# Tuning a minibinder for a Microthrix RyR domain protein

The target is a RyR domain-containing protein from Candidatus Microthrix sp., or possibly one domain of it.

Target sequence: DETIEVMAQAIHEHYLTEQAEQTNLPALRPWAELDERFRAQNRDQARDDILKLHSLGLRAVAASSLPSDPVRLGEGAIANMGVAEHDRWSHQKREQGYRCGPELILDGADLRHPSLLPWDELPASEKEKDVAPIRQIPAVLAAAGLAITR

The binder is a 69-residue, three-helix miniprotein.

Starting sequence: MSDSSERMTREEILAWLEWFEENGDPNSYDEIEFLYEFIMDEIEDKEEIAELKAALDRAVRSINRRSQQ

Structure prediction before any mutation:
């Protein structure tokens, strides 16, 4: 989908602006040089952004079709979407065999991740990892000519 | 038949893991997990897997140690 591809590229470009000058790292390459697994992850994020909007009764439409100001995501909606993202990520990790632990352990059958905590127990810095990409949804949509509406 | 010229090479993975060993922090965990999955899923040569996993373990240990301060 062309829209998904434009959104995925915008997601990656935003990620690059957050990561300083670390140009030799595979995840920090320009979109055209990015490993397909990273590109696919960005496409999955773009699709999930749309689904998250739908779960709140919102949708992305051509910005040119709106007669008035687009809907803004309020802090409550952003927090709810962050919780949903953390829950989805946590479910995926537990299906892969991860358990919570104070340190990252990647030893075959012994997989532990320190962020596998309930949302209420996460430090604010960890919550921000889920919330920050959500704050960028309007900009990602705008790159594809889209805006949020009901 | 579906090979891509954009696949990560052994040298690229090592460079990434060595950078994490020296400079990584818990924000790096997502990338390290991706590399772990790539090493375990995509690389077939057992000696190469062992080499890359050892580098990954060093990076993880170094980040864990720095995060305990």
């Amino acid at each position: 989908d062309e829209t998904i591809e434009v959104m995925a590229q915008a997601i990656h470009e935003h990620y690059l602006t957050e990561q300083a000058e670390q140009t030799n790292l595979p995840a920090l390459r320009p979109w055209a040089e990015l490993d397909e697994r990273f590109r696919a992850q960005n496409r999955d994020q773009a699709r999930d952004d749309i689904l998250k909007l739908h779960s709140l009764g919102l949708r992305a439409v051509a910005a040119s079709s709106l007669p008035s100001d687009p809907v803004r995501l309020g802090e409550g909606a952003i927090a709810n979407m962050g919780v949903a993202e953390h829950d989805r990520w946590s479910h995926q990790k537990r299906e892969q065999g991860y358990r919570c632990g104070p340190e990252l352990i990647l030893d075959g059958a012994d997989l532990r991740h320190p962020s596998l905590l309930p949302w209420d127990e996460l430090p604010a810095s960890e919550k921000e990892k889920d919330v920050a990409p959500i704050r960028q949804i309007p900009a990602v949509l705008a790159a594809a000519g889209l805006a949020i509406t009901r | 038949m579906s090979d891509s010229s954009e696949r990560m090479t052994r040298e690229e993975i090592l460079a990434w893991l060595e950078w994490f060993e020296e400079n990584g922090d818990p924000n790096s965990y997502d990338e390290i997990e991706f590399l772990y999955e790539f090493i375990m899923d995509e690389i077939e040569d057992k000696e190469e897997i062992a080499e890359l996993k050892a580098a990954l373990d060093r990076a993880v240990r170094s980040i864990n140690r720095r995060s305990q301060q």

The site spans two greasy patches on the target, one around Leu25, Pro26 and Phe38, the other around Leu104 and Leu106. Charged residues, including Arg37, Lys93 and Lys129, lie alongside.

Every structure and outcome here is computed, not measured in a lab. Swapped residues are always the binder's, and the partners they touch are the target's.

## Step 1: E6N, W19L, V60G

Do these swaps make the binder stickier? Glu6 has no steady partner, Trp19 rests on Gln22 and Leu25, and Val60 on Leu104.

No, it is predicted to be far less sticky. Asn6 gains backbone hydrogen bonds, but Leu19 keeps only Leu25 and Gly60 loses its contact. Shrinking two hydrophobic side chains probably outweighs the gain.

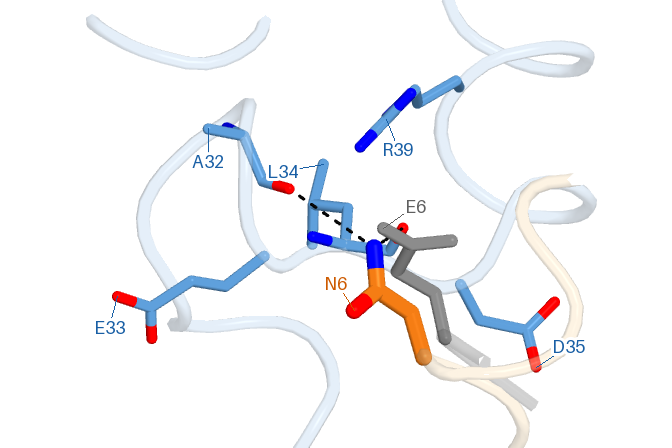
E6N beside target Ala32, Glu33 and Leu34, with the old side chain gray, the new one orange and target residues blue. These views use one predicted model apiece and draw its polar contacts as dashes; a bond that most other predictions lack is treated as absent in the text.

## Step 2: S4D, E6N, W16Y, F38Y

Is this variant worth pursuing? Ser4 and Glu6 lack steady partners, Trp16 lies against Leu25, Pro26, Ala27 and Phe38, and the binder's Phe38 grazes Arg37.

Yes, it is predicted to bind better and becomes the running best. Tyr16 keeps Leu25 and Pro26 and hydrogen-bonds to the Asn24 backbone, while the other three make glancing contact at most. Tyrosine may suit this loop's mix of greasy and polar groups, though no swap is tested alone.

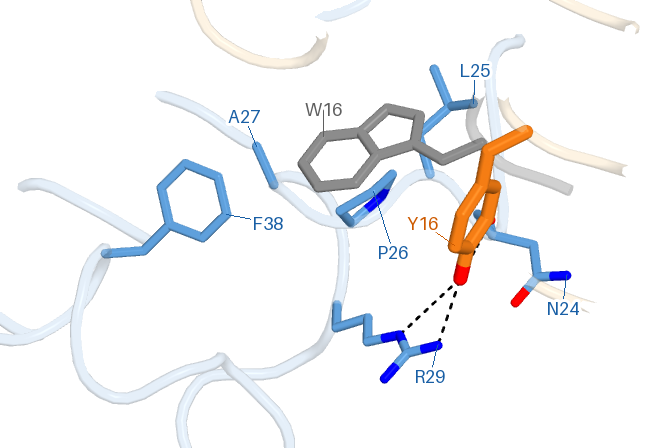
W16Y with target Asn24, Leu25, Pro26 and Phe38.

## Step 3: Y16M, F34N, V60W

What happens to binding? Tyr16 holds the Asn24–Pro26 loop, Phe34 sits among Pro26, Asp35, Arg37 and Phe38, and Val60 meets Leu104.

Nothing: predicted binding is about the same, and the running best stays. Met16 drops the hydrogen bond and Asn34 makes little contact, but Trp60 spreads from Leu104 to Asp107. Gains on one patch may offset losses on the other.

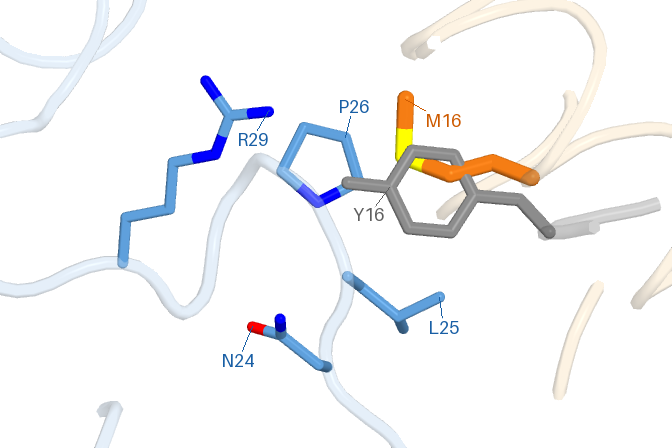
Y16M with target Asn24, Leu25 and Pro26.

## Step 4: R10A, K46P, E48D

Where does this variant land relative to the running best? None of the three old residues steadily touches the target.

Below it, by prediction. The replacements make no steady contact either, yet the binder's Lys53 loses its bond to the target's Leu106 backbone. Proline may disturb the third helix, but the contacts don't settle the cause.

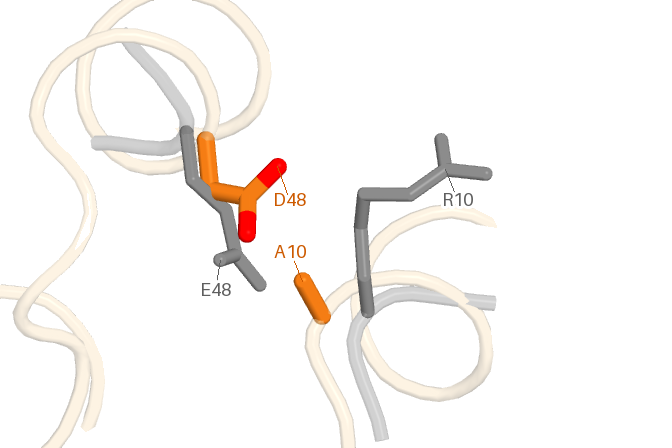
R10A and E48D, with the old binder laid onto the new pose and no target residue near enough to draw.

## Step 5: Y16H, E31R, D41Q

Do these swaps sacrifice binding strength? Tyr16 bonds to the Asn24 backbone, Glu31 rests on Ala27, and Asp41 forms a salt bridge with Arg37.

Yes, the predicted loss is large. His16 keeps the backbone bond, Arg31 adds bonds to Tyr15 and Gln19, and Gln41 meets Arg37 with only a hydrogen bond. Losing two acids and adding a base may be costly at a site with several positive charges.

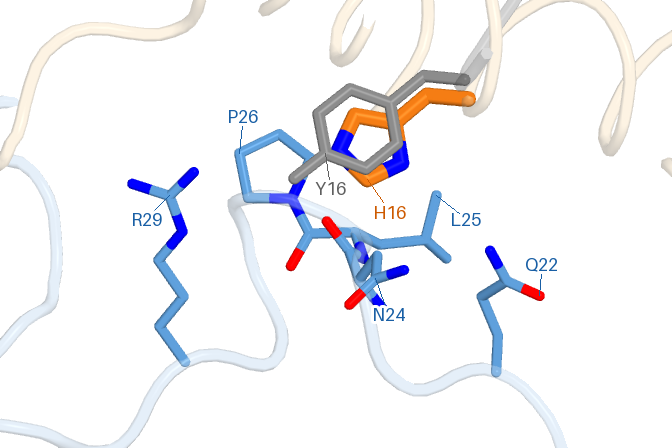
Y16H with target Asn24, Leu25 and Pro26.

## Step 6: F20Y, F34P, E42L, N64E

Would these swaps help or hurt? Phe20 brushes Leu25, Phe34 lies against Pro26 and Asp35, Arg37 and Phe38, Glu42 pairs with Arg37, and Asn64 meets Glu103 and the Leu104 backbone.

They hurt badly in the prediction, which finds no reliable placement for the binder. Proline could break the second helix, Leu42 cannot form a salt bridge, and Glu64 might repel the target's Glu103.

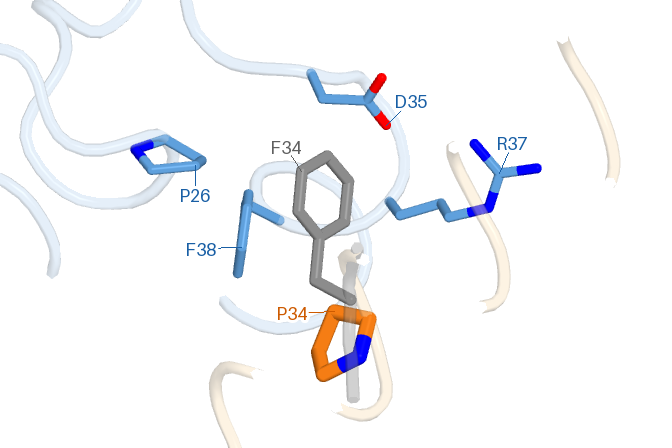
F34P with target Pro26, Arg37 and Phe38, the variant laid onto the earlier design's pose.

## Step 7: F34Y, L35F, L56F

Is the binder stickier with these swaps? Phe34 touches Pro26, Asp35, Arg37 and Phe38, Leu35 grazes Pro26, and Leu56 leans on Leu106.

No, it is expected to be much less sticky. Tyr34 bonds to Asp35 but leaves Pro26, which Phe35 now meets, and Phe56 stays on Leu106. The contacts explain little; the extra bulk may crowd the binder's own helices.

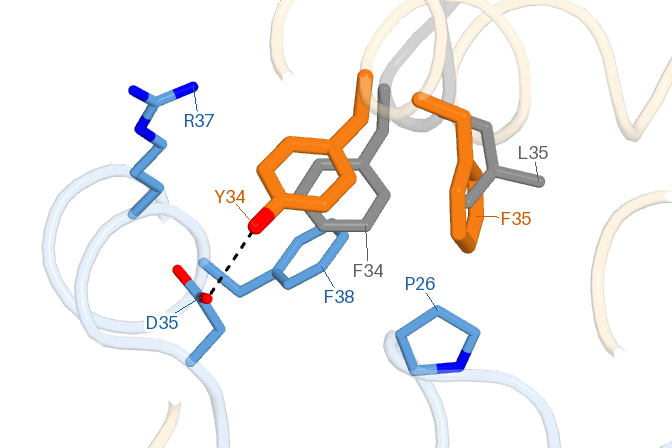
F34Y and L35F with target Pro26, Asp35, Arg37 and Phe38.

## Step 8: E31K, Y36D, D41F, E42D

Does this variant deserve pursuing? Glu31 touches Ala27, Tyr36 covers Leu106 and bonds to the Gly108 backbone, and Asp41 and Glu42 both pair with Arg37.

No, modelled binding is far worse. Lys31 reaches Tyr15 and Asp42 keeps its salt bridge, but Phe41 has no partner and Asp36 loses Gly108. An acid against greasy Leu106 and one fewer beside Arg37 are both likely costs.

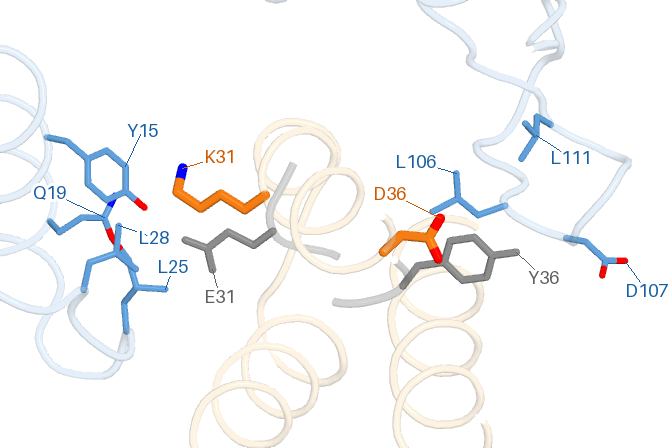
E31K and Y36D with target Tyr15, Leu106, Asp107 and Leu111.

## Step 9: S2Q, N6Y, Y16V, K53W

What verdict sums up the effect on binding? Ser2 is free, Asn6 skims Arg29, Ala32 and Glu33, Tyr16 holds Asn24 through Pro26, and Lys53 bonds to the Leu106 backbone.

Decline, and a steep one as computed. Tyr6 meets Arg29 and Trp53 keeps the backbone bond, but Val16 touches only Pro26. Valine may be too short to cover the loop as tryptophan, tyrosine and methionine do.

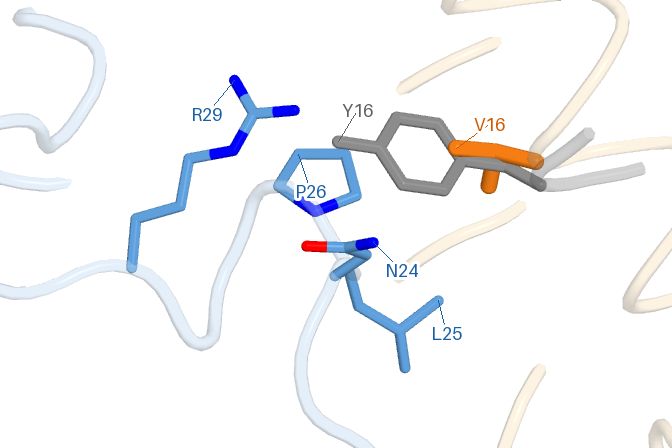
Y16V with target Asn24, Leu25 and Pro26.

## Step 10: E33K, E37G, N64L

How does this variant rank against the running best? Glu33 pairs with Lys93, bonds to Tyr98 and His113, and touches Leu104 and Leu106. Glu37 grazes Arg37 and Gln96, and Asn64 meets Glu103 and the Leu104 backbone.

Far below it in the prediction, with no trustworthy docked structure. Reversing the charge facing the target's Lys93 is the likeliest cause, though glycine may also loosen the helix and leucine lacks asparagine's bonding amide.

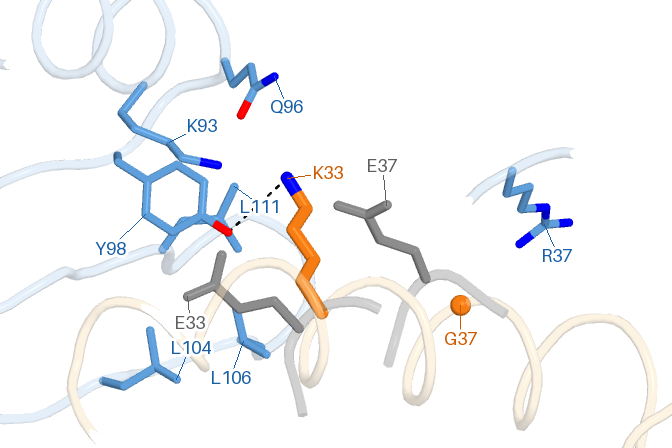
E33K and E37G with target Arg37, Lys93, Gln96 and Tyr98.

## Step 11: R7A, P26S, D41E

Is binding strength sacrificed here? Arg7 has no steady partner, Pro26 just reaches Lys129, and Asp41 pairs with Arg37.

No, predicted strength improves, making this the running best. Ser26 bonds to Lys129 through its backbone, Glu41 keeps the salt bridge, and the binder's Glu42 settles against target Arg37. A longer acid and a more adaptable helix start may both help, as may shedding a positive charge.

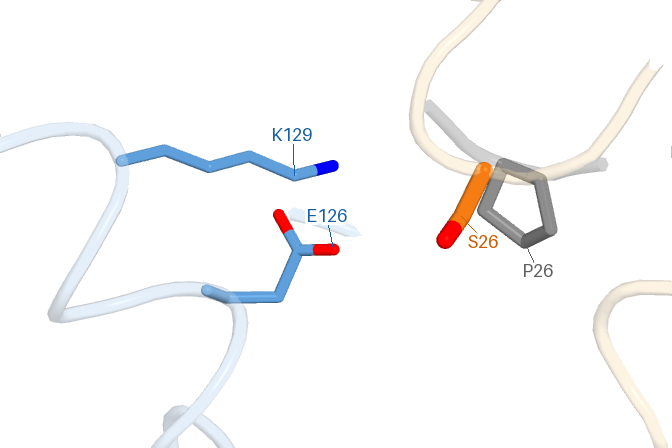
P26S with target Glu126 and Lys129.

## Step 12: E31S, Y36F, D57N

Do these swaps help or hurt the interaction? Glu31 rests on Leu25 and Ala27, Tyr36 covers Leu106 and Leu111 and bonds to the Gly108 backbone, and Asp57 brushes Leu106.

They are predicted to hurt greatly. Ser31 hardly reaches Ala27, and Phe36 keeps both leucines but has no hydroxyl for Gly108. That bond also vanishes in step 3 without a net penalty, so the shorter residue 31 may share the blame.

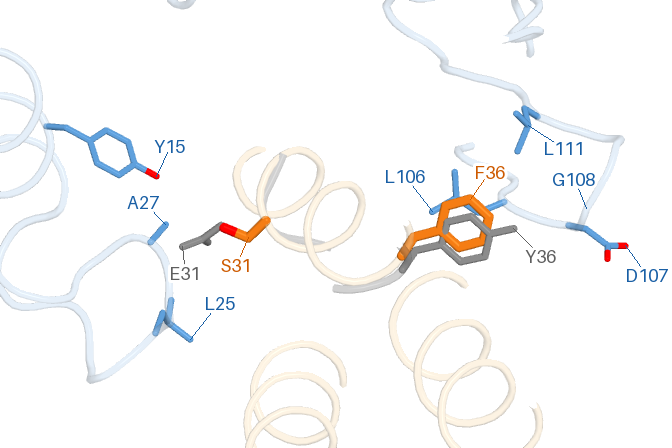
Y36F and E31S with target Ala27, Leu106, Gly108 and Leu111.

## Step 13: N6I, I32T, E37N, L56K

Does this set make the binder stickier? Asn6 skims Ala32, Glu33, Leu34 and Arg39, Ile32 grazes Leu104 and Leu106, Glu37 brushes Gln96, and Leu56 leans on Leu106.

No, far less sticky in the model. Lys56 bonds to the Leu106 backbone, while the binder's Lys53 loses that bond and its Glu33 lets go of target Leu106 and His113. More polar residues at 32 and 56 probably unsettle this greasy patch.

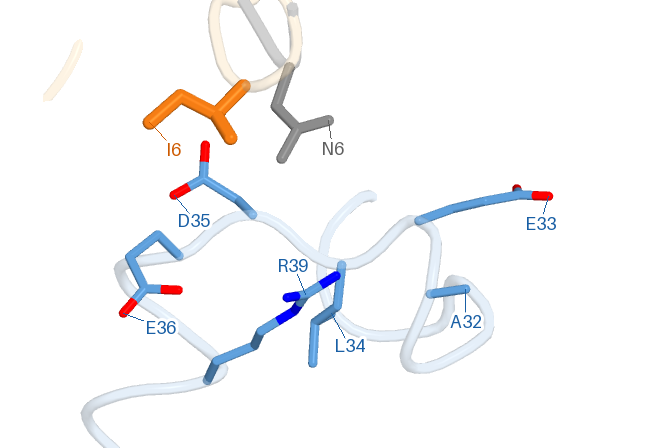
N6I with target Ala32, Glu33, Leu34 and Asp35.

## Step 14: S26Q, D30M, K53E

Is this one worth taking further? Ser26 bonds to Lys129, Asp30 has no steady partner, and Lys53 holds both Asp107 and the Leu106 backbone.

No, it is predicted to bind worse. Met30 finds Tyr15, but Gln26 only grazes Glu126 and Lys129, and Glu53 loses both partners. An acid is probably a poor neighbor for the target's Asp107.

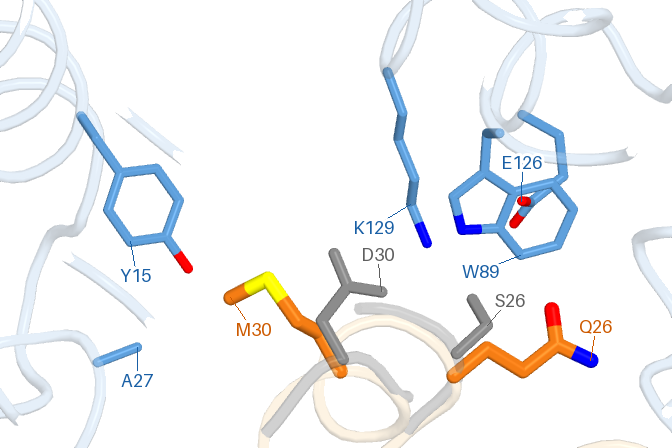
S26Q and D30M with target Tyr15, Glu126 and Lys129.

## Step 15: S5P, E31Q, S67A, Q68A

How does binding respond? Ser5 and Ser67 are free, Glu31 rests on Leu25 and Ala27, and Gln68 bonds to Glu103.

Improvement, as computed, so this becomes the running best. Gln31 hydrogen-bonds to the Ala27 backbone, while the other three have no steady contact. Glutamine keeps glutamate's reach and adds a hydrogen-bond donor, a plausible reason, although the alanines may also steady the last helix.

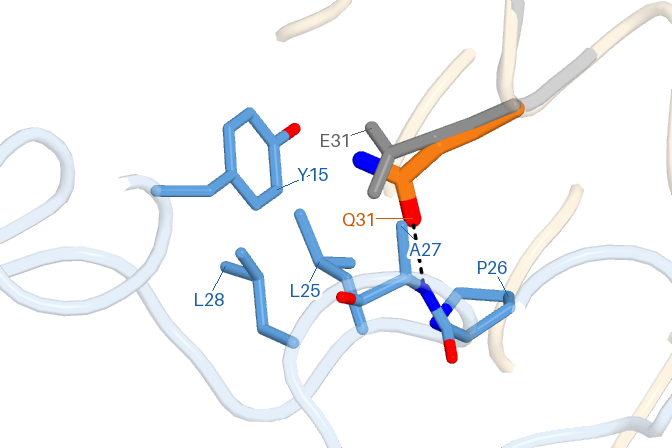
E31Q with target Tyr15, Leu25 and Ala27.

## Step 16: E12I, F20I, Y29R, E41Y

Where does this variant stand beside the running best? Glu12 lacks a steady partner, Phe20 touches Leu25, Tyr29 lies on Leu104, His113 and Pro114, and Glu41 pairs with Arg37.

Far below it, by prediction. Ile12 finds Pro26, but Ile20 and Tyr41 lose their partners. Arg29 pairs with Glu126 yet leaves His113 and sits near positive Lys129. Repulsion and lost contacts probably outweigh the new salt bridge.

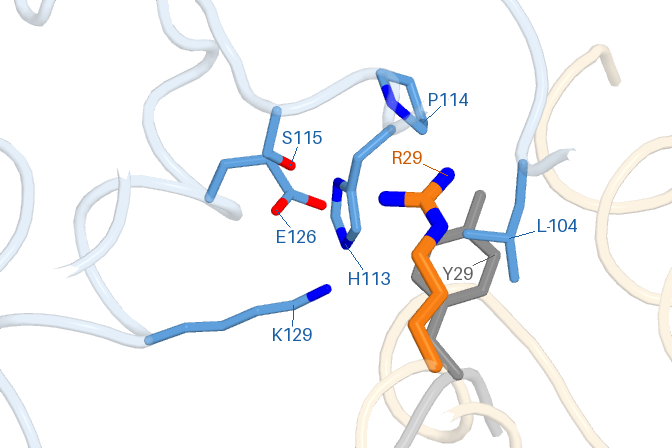
Y29R with target His113, Pro114, Glu126 and Lys129.

## Step 17: E12S, F20W, E42Y

Do these swaps cost binding strength? Glu12 has no steady partner, Phe20 touches Leu25, and Glu42 lies against Arg37 in a salt bridge.

Yes, predicted strength falls sharply. Trp20 still meets Leu25, but Tyr42 only brushes Arg37, and the binder's Glu41 loses its bridge too. Leaving the target's Arg37 without either acid is the likely problem.

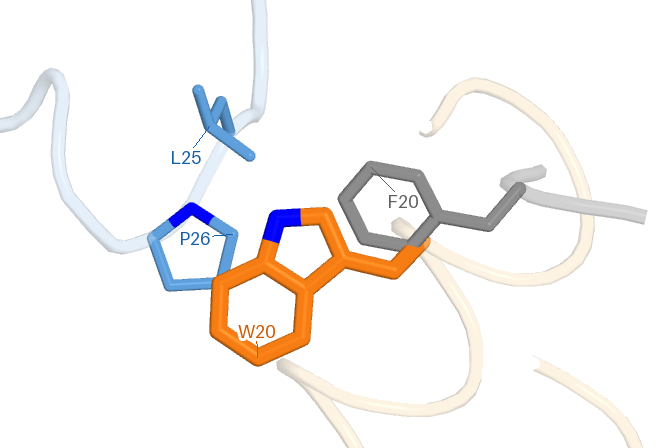
F20W with target Leu25 and Pro26.

## What this target wants

The best design comes from step 15 and carries the swaps of steps 2, 11 and 15. It is predicted to bind far better than the start, with a confidently modelled interface.

Final sequence: MSDDPNAMTREEILAYLEWFEENGDSNSYDQIEFLYEYIMEEIEDKEEIAELKAALDRAVRSINRRAAQ

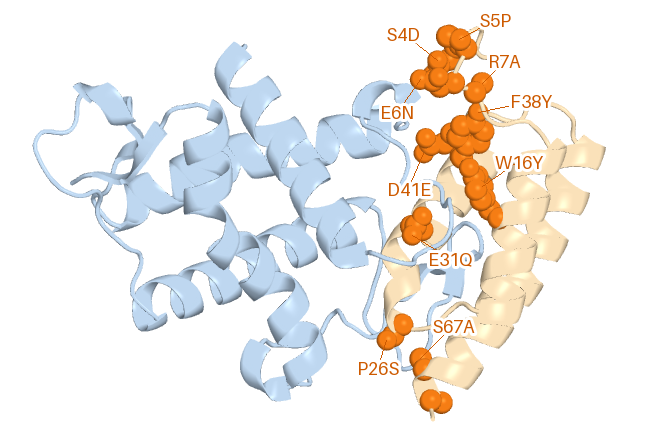
The final complex, target pale blue and binder pale orange, with side chains that differ from the start as orange spheres.

Because the swaps come in groups, individual preferences are inferences. The predictions favor large hydrophobic side chains over the target's Leu25 and Pro26, supplied by binder Tyr16, Trp19, Phe20 and Phe34. On the target's Leu104–Leu106 patch, they favor binder Tyr29, Tyr36, Leu56 and a hydrophobic residue at 60.

They also favor matched charges: binder Glu33 against target Lys93, binder Glu41 and Glu42 against target Arg37, and binder Lys53 against target Asp107. Hydrogen bonds finish the fit, with binder Gln31 and Asn64 reaching the target's backbone and binder Ser26 and Asn27 meeting its Lys129.

The predictions argue against positive charge at binder positions 29, 31 and 33, removing the acids at 41 and 42, shrinking 19 and 60 together, charged residues at 36 and 56, and proline or glycine in the middle of the second helix.